# Antibody variants against a Hyphomicrobiales carboxymuconolactone decarboxylase family protein

Target sequence: MAIDLDRIPSTYLQDYHPEVGDSFKAMRQAIATGPLDYETCEYIVIASFAQAGFEEPLKIHVTRMLNRGTPIANVKHAVEVTLGATTPLFAVVRALRWIDEAVAENAKA

Starting antibody Fv, with each chain numbered sequentially: VH: QVQLQQSGPELVRPGVSVKISCKGSGYTFTNHPMHWVKQSHAKSLEWIGVFYTKYDAPNYNQKFKGRATMTVDKSSSTAYMELARLTSEDSAIYYCARGTDYGLPYYSMEYWGQGTSVTVSS VL: DIVLTQSPASLAVSLGQRATISCRASESVEFWELDYLNWFQQKPGQPPKLLISAASKLESGVPARFIGSGSGTDFSLNIHPVEEDDTAMYFCQQDNKQPLTFGGGTKLEIK

Folding the sequences together gives this model.
Amino acid sequence: MAIDLDRIPSTYLQDYHPEVGDSFKAMRQAIATGPLDYETCEYIVIASFAQAGFEEPLKIHVTRMLNRGTPIANVKHAVEVTLGATTPLFAVVRALRWIDEAVAENAKA
Amino acid sequence: QVQLQQSGPELVRPGVSVKISCKGSGYTFTNHPMHWVKQSHAKSLEWIGVFYTKYDAPNYNQKFKGRATMTVDKSSSTAYMELARLTSEDSAIYYCARGTDYGLPYYSMEYWGQGTSVTVSS
Amino acid sequence: DIVLTQSPASLAVSLGQRATISCRASESVEFWELDYLNWFQQKPGQPPKLLISAASKLESGVPARFIGSGSGTDFSLNIHPVEEDDTAMYFCQQDNKQPLTFGGGTKLEIK
């Protein structure tokens, strides 16, 4: 089966190496049993992608939050709150621009 | 005990609007999105859209955008769906369905209203 | 839009045997920790009833003889052993990408 390079990384891994992909999925499911609700976990994940400079995963997760009705201001604020801790100004602004791009791309869909 | 109570059957002429109500009870209304689904016949289920009660915002299936209007009244825990400019193709059963709590990762339509039959006849 | 193709369109199964209903998605309904694929049962004159969420999570009050499986694009609902009460329409439904979409439905009869 041909691998769709537009798929998310965990899906690629599961197609390529099912045992490893299944283990990643199980690990994510175990993490999800923790006390933080899904939206809070996604804000943390998005802020981590912003700090790391991971454009595509950030946009994928932002789009999913928008399609759950989450206000764009909340997503942006999750990124902003890391400024002054470990995320420098340029990375925060870069991520805020990526969020704007994801909103524009989602509006065309 | 979660319950979704819909308004009664509608028999209407083409060209008018219908507004269906869905009153939720037994849960915190603003902790769950409200979906609307059309069923024209036994094998034809179509998602109309979802109202995000927490964020006071709708999202519509493009097929229904411009004709369907979803609103809520939080004080009465009641959702509404209005469908305009009805034709015979709009004759169907319309359901409200409560989605999962916003704190969970998935959108499962856990509880459904009893359905509202809309018949459009000339 | 993600198209869900169910097969068969109808089946008749002897009491106590196994019914298998498949659902194929036109694109993956998997994201990170979950497959966003649900199964519904609908009896005549009733609203749909959620049986399975997240491909395999059995909903409260649903008998363990209903088993959902699969991932990505290929999913199945197994009913074993089938009982008289299982005569119904069955739908898969995805909530990975809006608009949310349903399969074309499978009619199960107990012969």
């Amino acid at each position: 089966m041909a691998i769709d390079l537009d798929r998310i990384p965990s899906t690629y891994l599961q197609d390529y190496h099912p045992e490893v992909g299944d283990s990643f999925k199980a690990m994510r499911q175990a993490i999800a049993t923790g006390p933080l609700d899904y939206e809070t976990c996604e804000y943390i994940v998005i802020a981590s992608f912003a700090q790391a400079g991971f454009e595509e995963p950030l946009k994928i997760h932002v789009t999913r939050m928008l399609n759950r009705g989450t206000p764009i201001a909340n997503v942006k604020h999750a990124v902003e709150v890391t400024l002054g801790a470990t995320t420098p100004l340029f990375a925060v602004v870069r991520a805020l621009r990526w969020i704007d791009e994801a909103v524009a791309e989602n509006a065309k869909a | 005990q979660v319950q979704l109570q819909q308004s009664g059957p509608e028999l209407v002429r083409p060209g008018v609007s219908v507004k269906i109500s869905c009153k939720g009870s037994g849960y915190t209304f603003t902790n769950h999105p409200m979906h609307w689904v059309k069923q024209s016949h036994a094998k034809s289920l179509e998602w109309i859209g979802v109202f995000y009660t927490k964020y006071d915002a709708p999202n519509y299936n493009q097929k229904f955008k411009g004709r369907a209007t979803m609103t809520v009244d939080k004080s009465s825990s009641t959702a509404y769906m209005e469908l305009a400019r009805l034709t015979s193709e709009d004759s169907a059963i319309y359901y409200c369905a409560r989605g999962t709590d916003y704190g969970l990762p998935y959108y499962s339509m856990e509880y459904w209203g009893q359905g509202t039959s809309v018949t459009v006849s000339s | 839009d993600i198209v869900l193709t169910q097969s068969p369109a109808s089946l008749a199964v002897s009491l106590g045997q196994r019914a298998t209903i498949s659902c194929r998605a036109s694109e993956s309904v998997e994201f990170w920790e979950l497959d966003y694929l649900n199964w519904f049962q609908q009896k005549p004159g009733q609203p749909p009833k959620l049986l399975i969420s997240a491909a395999s999570k059995l909903e409260s009050g649903v008998p363990a003889r209903f088993i959902g499986s699969g991932s990505g694009t290929d999913f199945s609902l197994n009913i074993h052993p089938v009982e008289e009460d299982d005569t119904a329409m069955y739908f898969c439904q995805q909530d990975n990408k809006q608009p949310l979409t349903f399969g074309g439905g499978t009619k199960l009869e107990i012969k």

All structures and binding effects described here are computational predictions that have not been tested by experiment.

## Heavy Y102S / light F31E

Problem: In the starting design, our first reference, the backbone of heavy Y102 hydrogen-bonds to target R68. Light F31 rests against target I8, I60, H61 and R64. What happens with serine and glutamate in their places?

Solution: Predicted affinity decreases sharply, and the variant is dropped. The model finds no reliable binding arrangement, so new contacts cannot be described. A charge beside two isoleucines is plausibly costly, but the heavy substitution could also be responsible.

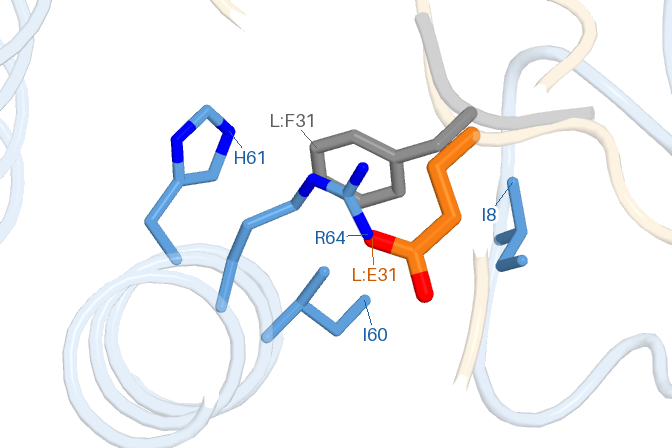
Light F31E near target I8, I60, H61 and R64, with the old side chain gray, the new one orange and target residues blue. Dashes in these pictures mark polar contacts in a single prediction; the text follows the consensus of the predictions, so the two can differ.

## Heavy G103L / light L34Y

Problem: Heavy G103 forms a backbone-to-backbone hydrogen bond with target Y38, while light L34 only grazes target K25 and Q29. How do larger side chains fare here?

Solution: Predicted binding is essentially unchanged, so the reference stays. Heavy L103 keeps the bond and reaches target D37, and light Y34 lies against target Q29. Elsewhere, light E30 and Y36 gain contacts while light Q98 loses its packing on target N67. Both sites seem to have room, but filling them together brings no net benefit.

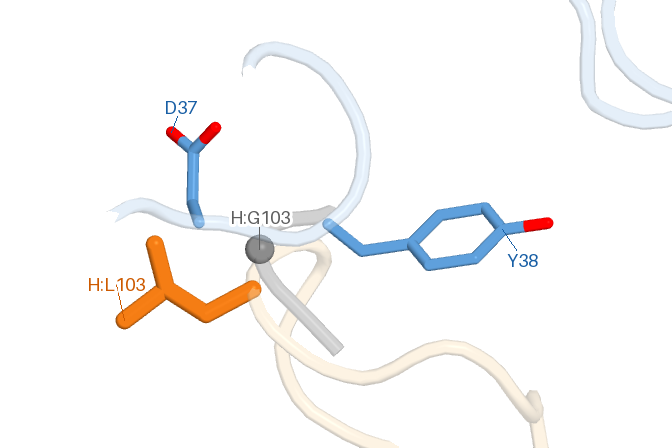
Heavy G103L with target D37 and Y38.

## Heavy Y107L

Problem: Heavy Y107, in CDR-H3, lies against target R68 and hydrogen-bonds to the backbone of target N67 and R68. Can leucine take its place?

Solution: The modelled interaction is about as strong as before, and the reference is kept. Leucine loses the hydrogen bonds and only brushes R68. Light E30 gains a salt bridge to target K25, while light F31, W32 and Q98 shed some packing. Either these shifts balance out or the tyrosine contributes little.

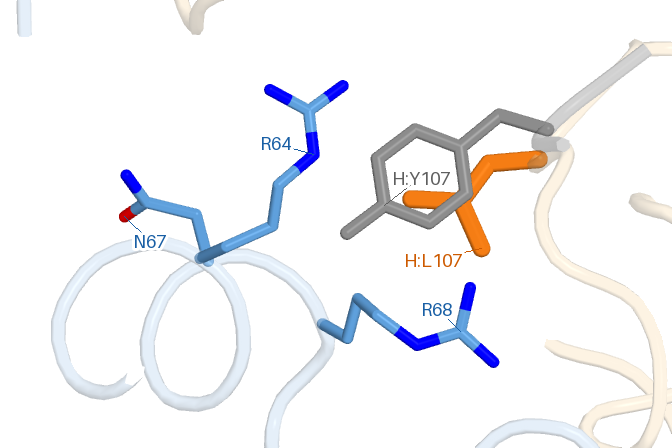
Heavy Y107L with target R64, N67 and R68.

## Heavy Y107S

Problem: What if the same heavy tyrosine, with its contacts to target N67 and R68, becomes a small, polar serine?

Solution: Predicted affinity holds steady, and the reference remains. Serine makes no lasting contact with the target, and light E30 settles against target K25. Together with the leucine result, this suggests that the tyrosine is dispensable despite its hydrogen bonds.

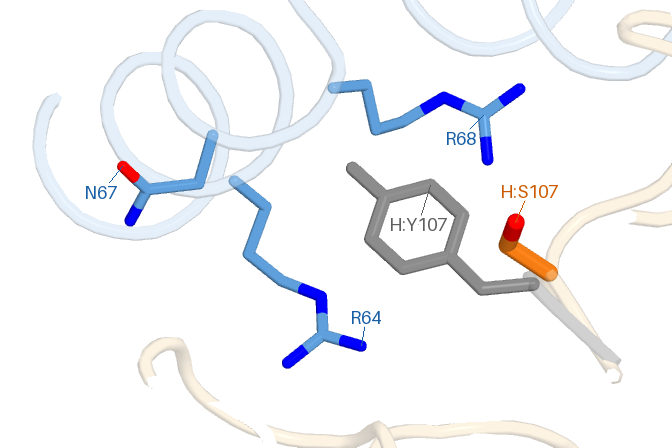
Heavy Y107S with target R64, N67 and R68.

## Heavy L104I

Problem: Heavy L104 hydrogen-bonds to target R68 through its backbone. Does switching to the beta-branched isoleucine matter?

Solution: The predicted effect is neutral, and the substitution is not adopted. Isoleucine keeps the bond, and light E30 again meets target K25. A main-chain interaction can survive a side-chain swap if the loop holds its shape, which probably explains the tolerance.

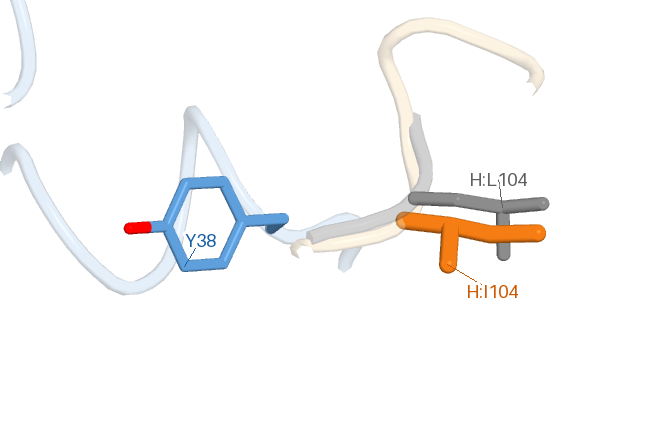
Heavy L104I with target Y38.

## Heavy Y52F/A57N

Problem: In CDR-H2, heavy Y52 sits against target R68 and G69 and hydrogen-bonds to the backbone of target N67. Heavy A57 has no stable contact. What follows from removing a hydroxyl at one site and adding an amide at the other?

Solution: The pair is expected to enhance affinity and becomes the reference. Heavy F52 gives up the hydrogen bond but retains the packing, while heavy N57 bonds to the backbone of target G69. Light E30 also contacts target K25. An amide suits the exposed backbone of a target loop and may supply the gain, although neither substitution is tested alone.

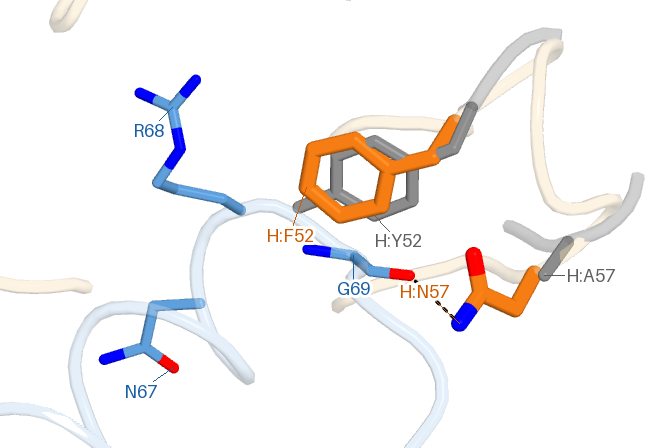
Heavy Y52F/A57N with target N67, R68 and G69.

## Heavy G103K/Y107L

Problem: In the new reference, heavy G103 still bonds to the backbone of target Y38, and heavy Y107 both packs and hydrogen-bonds with target R68. What do lysine and leucine do together?

Solution: Predicted affinity increases, and both substitutions are carried forward. Heavy K103 preserves the backbone bond and lies against target D37, while heavy L107 keeps only the packing on R68. Lysine may suit the acidic surroundings of target D37 and E39, though no salt bridge from it appears. Y107L was neutral alone, which points toward lysine, but that comparison used an earlier reference and cannot settle the credit.

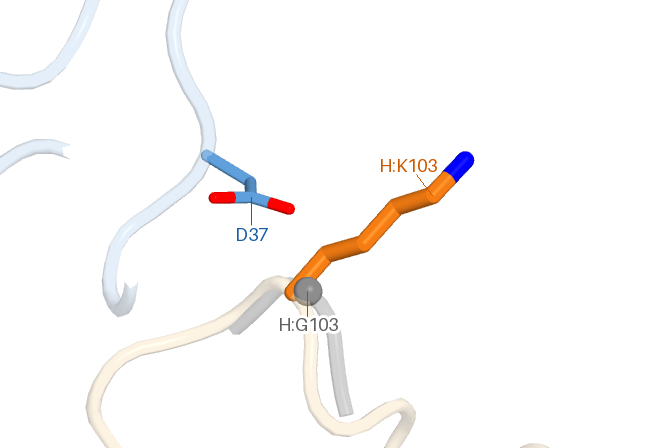
Heavy G103K with target D37.

## Heavy F52I / light E33P

Problem: Heavy F52 now covers target N67, R68 and G69. Light E33 leans on target R28 and Q29, with a backbone hydrogen bond to Q29. How do isoleucine and proline compare?

Solution: The modelled interaction gets weaker, so both are discarded. Heavy I52 reaches only G69. Light P33 keeps the packing but loses the bond, consistent with proline's lack of a backbone NH. Heavy Y55 also shifts away from target G69 and T70, and heavy P105 loses its bond to target R68. Either substitution could account for the decline.

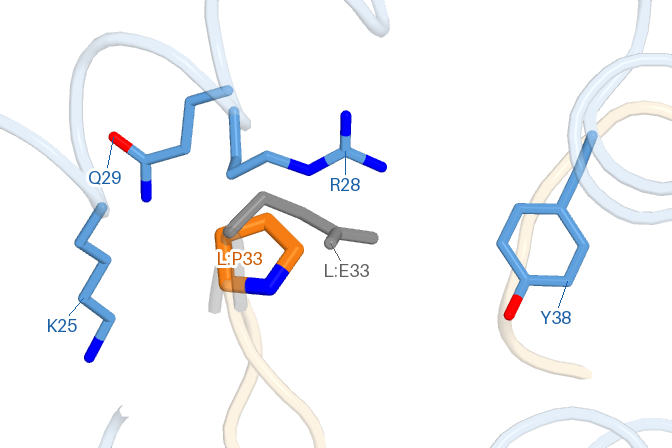
Light E33P with target K25, R28, Q29 and Y38.

## Heavy Y106S

Problem: Heavy Y106 makes only glancing contact with target R68. What is the effect of trimming it to serine?

Solution: Predicted binding is improved, and this variant becomes the reference. Serine is just as marginal a partner for R68, so the contacts do not explain the gain. Removing the ring might let CDR-H3 settle more comfortably, but that is conjecture.

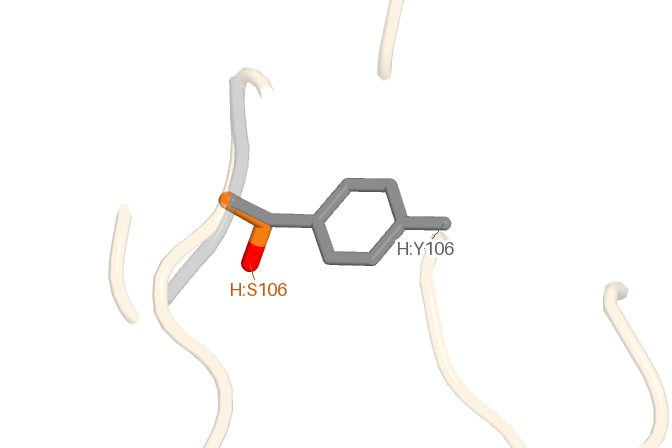
Heavy Y106S, with no target residue near enough to be drawn.

## Heavy L104S / light W32D

Problem: Heavy L104 offers its backbone to target R68. Light W32, in CDR-L1, nestles among target F24, R28, V45, F49 and H61. How does the interface respond to serine and aspartate?

Solution: The predicted effect is negative, and the reference stands. Heavy S104 keeps the backbone bond. Light D32 forms a salt bridge with target R28 but gives up the tryptophan's packing and sits near the like-charged target E42. The larger contact change makes light position 32 the likelier cause, though this pair cannot establish it.

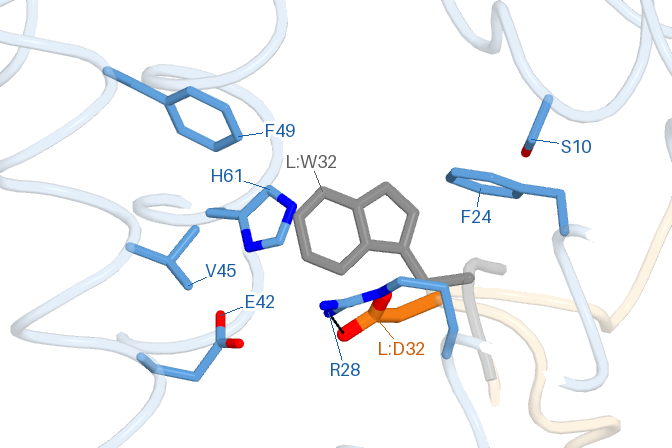
Light W32D with target F24, R28, E42, V45, F49 and H61.

## Heavy L107F

Problem: Heavy L107 rests on target R68. Does an aromatic ring make a difference?

Solution: Predicted binding is unchanged overall, so leucine stays. Phenylalanine also lies against R68, while heavy F52 loses touch with target N67. Rings can interact favorably with arginine, but this position appears largely indifferent to the side chains tried so far.

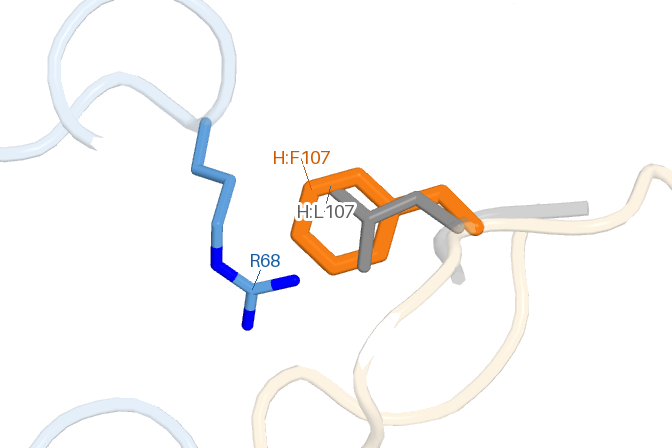
Heavy L107F with target R68.

## Heavy L107G / light F31N

Problem: Heavy L107 contacts target R68, and light F31 contacts target I8, I60, H61 and R64. What results from glycine and asparagine at these sites?

Solution: The combination is expected to reduce affinity and is set aside. Heavy G107 has no persistent contact. Light N31 keeps I8 and R64 and adds a hydrogen bond to R64, but loses I60 and H61. Neighboring light residues gain polar contacts, while light W32 loses target F49 and light N96 loses its backbone bond to R64. Since serine was tolerated at heavy 107, the missing phenylalanine is the stronger suspect, although glycine could also loosen CDR-H3.

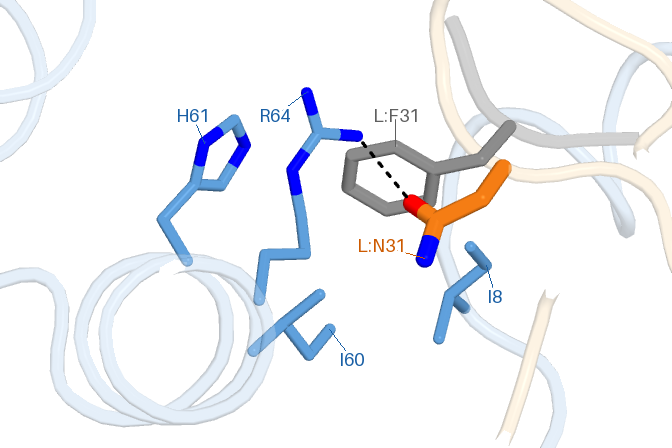
Light F31N with target I8, I60, H61 and R64.

## Heavy P105I / light Y36I

Problem: Heavy P105 sits against target Y38 and bonds through its backbone to target R68. Light Y36 only skims target Y38 and R64. What happens when both become isoleucine?

Solution: Predicted binding is reduced, and neither substitution is kept. Heavy I105 retains both interactions, and light I36 still skims R64, so the contacts offer little explanation. Proline's rigidity or tyrosine's bulk may help support the binding loops.

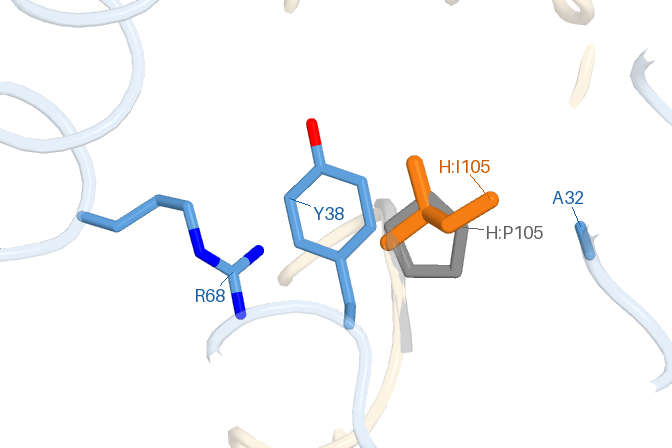
Heavy P105I with target A32, Y38 and R68.

## Light W32D

Problem: Light W32 fills the space between target F24, R28, V45, F49 and H61. What does aspartate do when heavy L104 is left in place?

Solution: Predicted affinity decreases, leaving the reference as it is. Light D32 again pairs with target R28 and approaches target E42, while light E33 shifts from target Q29 toward S10, F24 and K25. This substitution is therefore unfavorable by itself. One salt bridge apparently cannot make up for lost hydrophobic packing and a nearby negative charge.

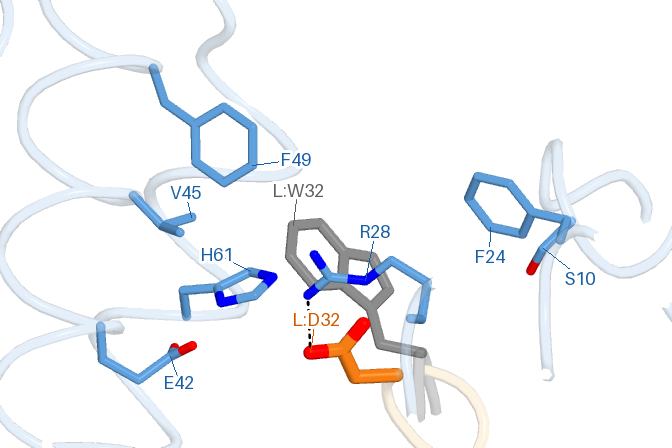
Light W32D with target F24, R28, E42, V45, F49 and H61.

## The resulting design

The best design carries heavy Y52F/A57N/G103K/Y106S/Y107L and the original light chain. Its interface is modelled with confidence, and its predicted binding is much stronger than that of the starting antibody.

Final sequence: VH: QVQLQQSGPELVRPGVSVKISCKGSGYTFTNHPMHWVKQSHAKSLEWIGVFFTKYDNPNYNQKFKGRATMTVDKSSSTAYMELARLTSEDSAIYYCARGTDYKLPSLSMEYWGQGTSVTVSS VL: DIVLTQSPASLAVSLGQRATISCRASESVEFWELDYLNWFQQKPGQPPKLLISAASKLESGVPARFIGSGSGTDFSLNIHPVEEDDTAMYFCQQDNKQPLTFGGGTKLEIK

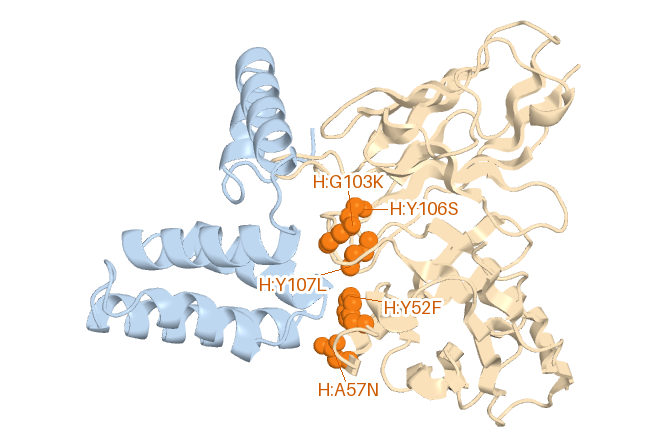
The final complex, with the target pale blue, the antibody pale orange and side chains that differ from the start as orange spheres.

## What this target wants from a binder

The predictions favor large aromatic side chains in CDR-L1. The clearest case is light W32, against target F24, R28, V45, F49 and H61. Light F31, against target I8, I60, H61 and R64, has less direct support because both its replacements came paired with other substitutions. Avoid trading these rings for small polar or acidic groups.

Around target N67, R68 and G69, the favored combination is a ring at heavy 52 and an amide at heavy 57. CDR-H3 holds target Y38 and R68 largely through the backbone of heavy 102 to 105. Here the predictions favor lysine at heavy 103, adopted alongside leucine at 107, and serine over tyrosine at 106. Heavy 107 accepts varied side chains, and heavy 104 accepts leucine or isoleucine.

The modelled interface also includes salt bridges from heavy K54 to target E39 and from light D35 to target K25, plus hydrogen bonds from heavy Y55 and light N96 and Q98. None of these residues is varied, so their importance is unknown. Paired results argue for caution in replacing heavy Y102 or P105, or light Y36, and in putting proline at light 33.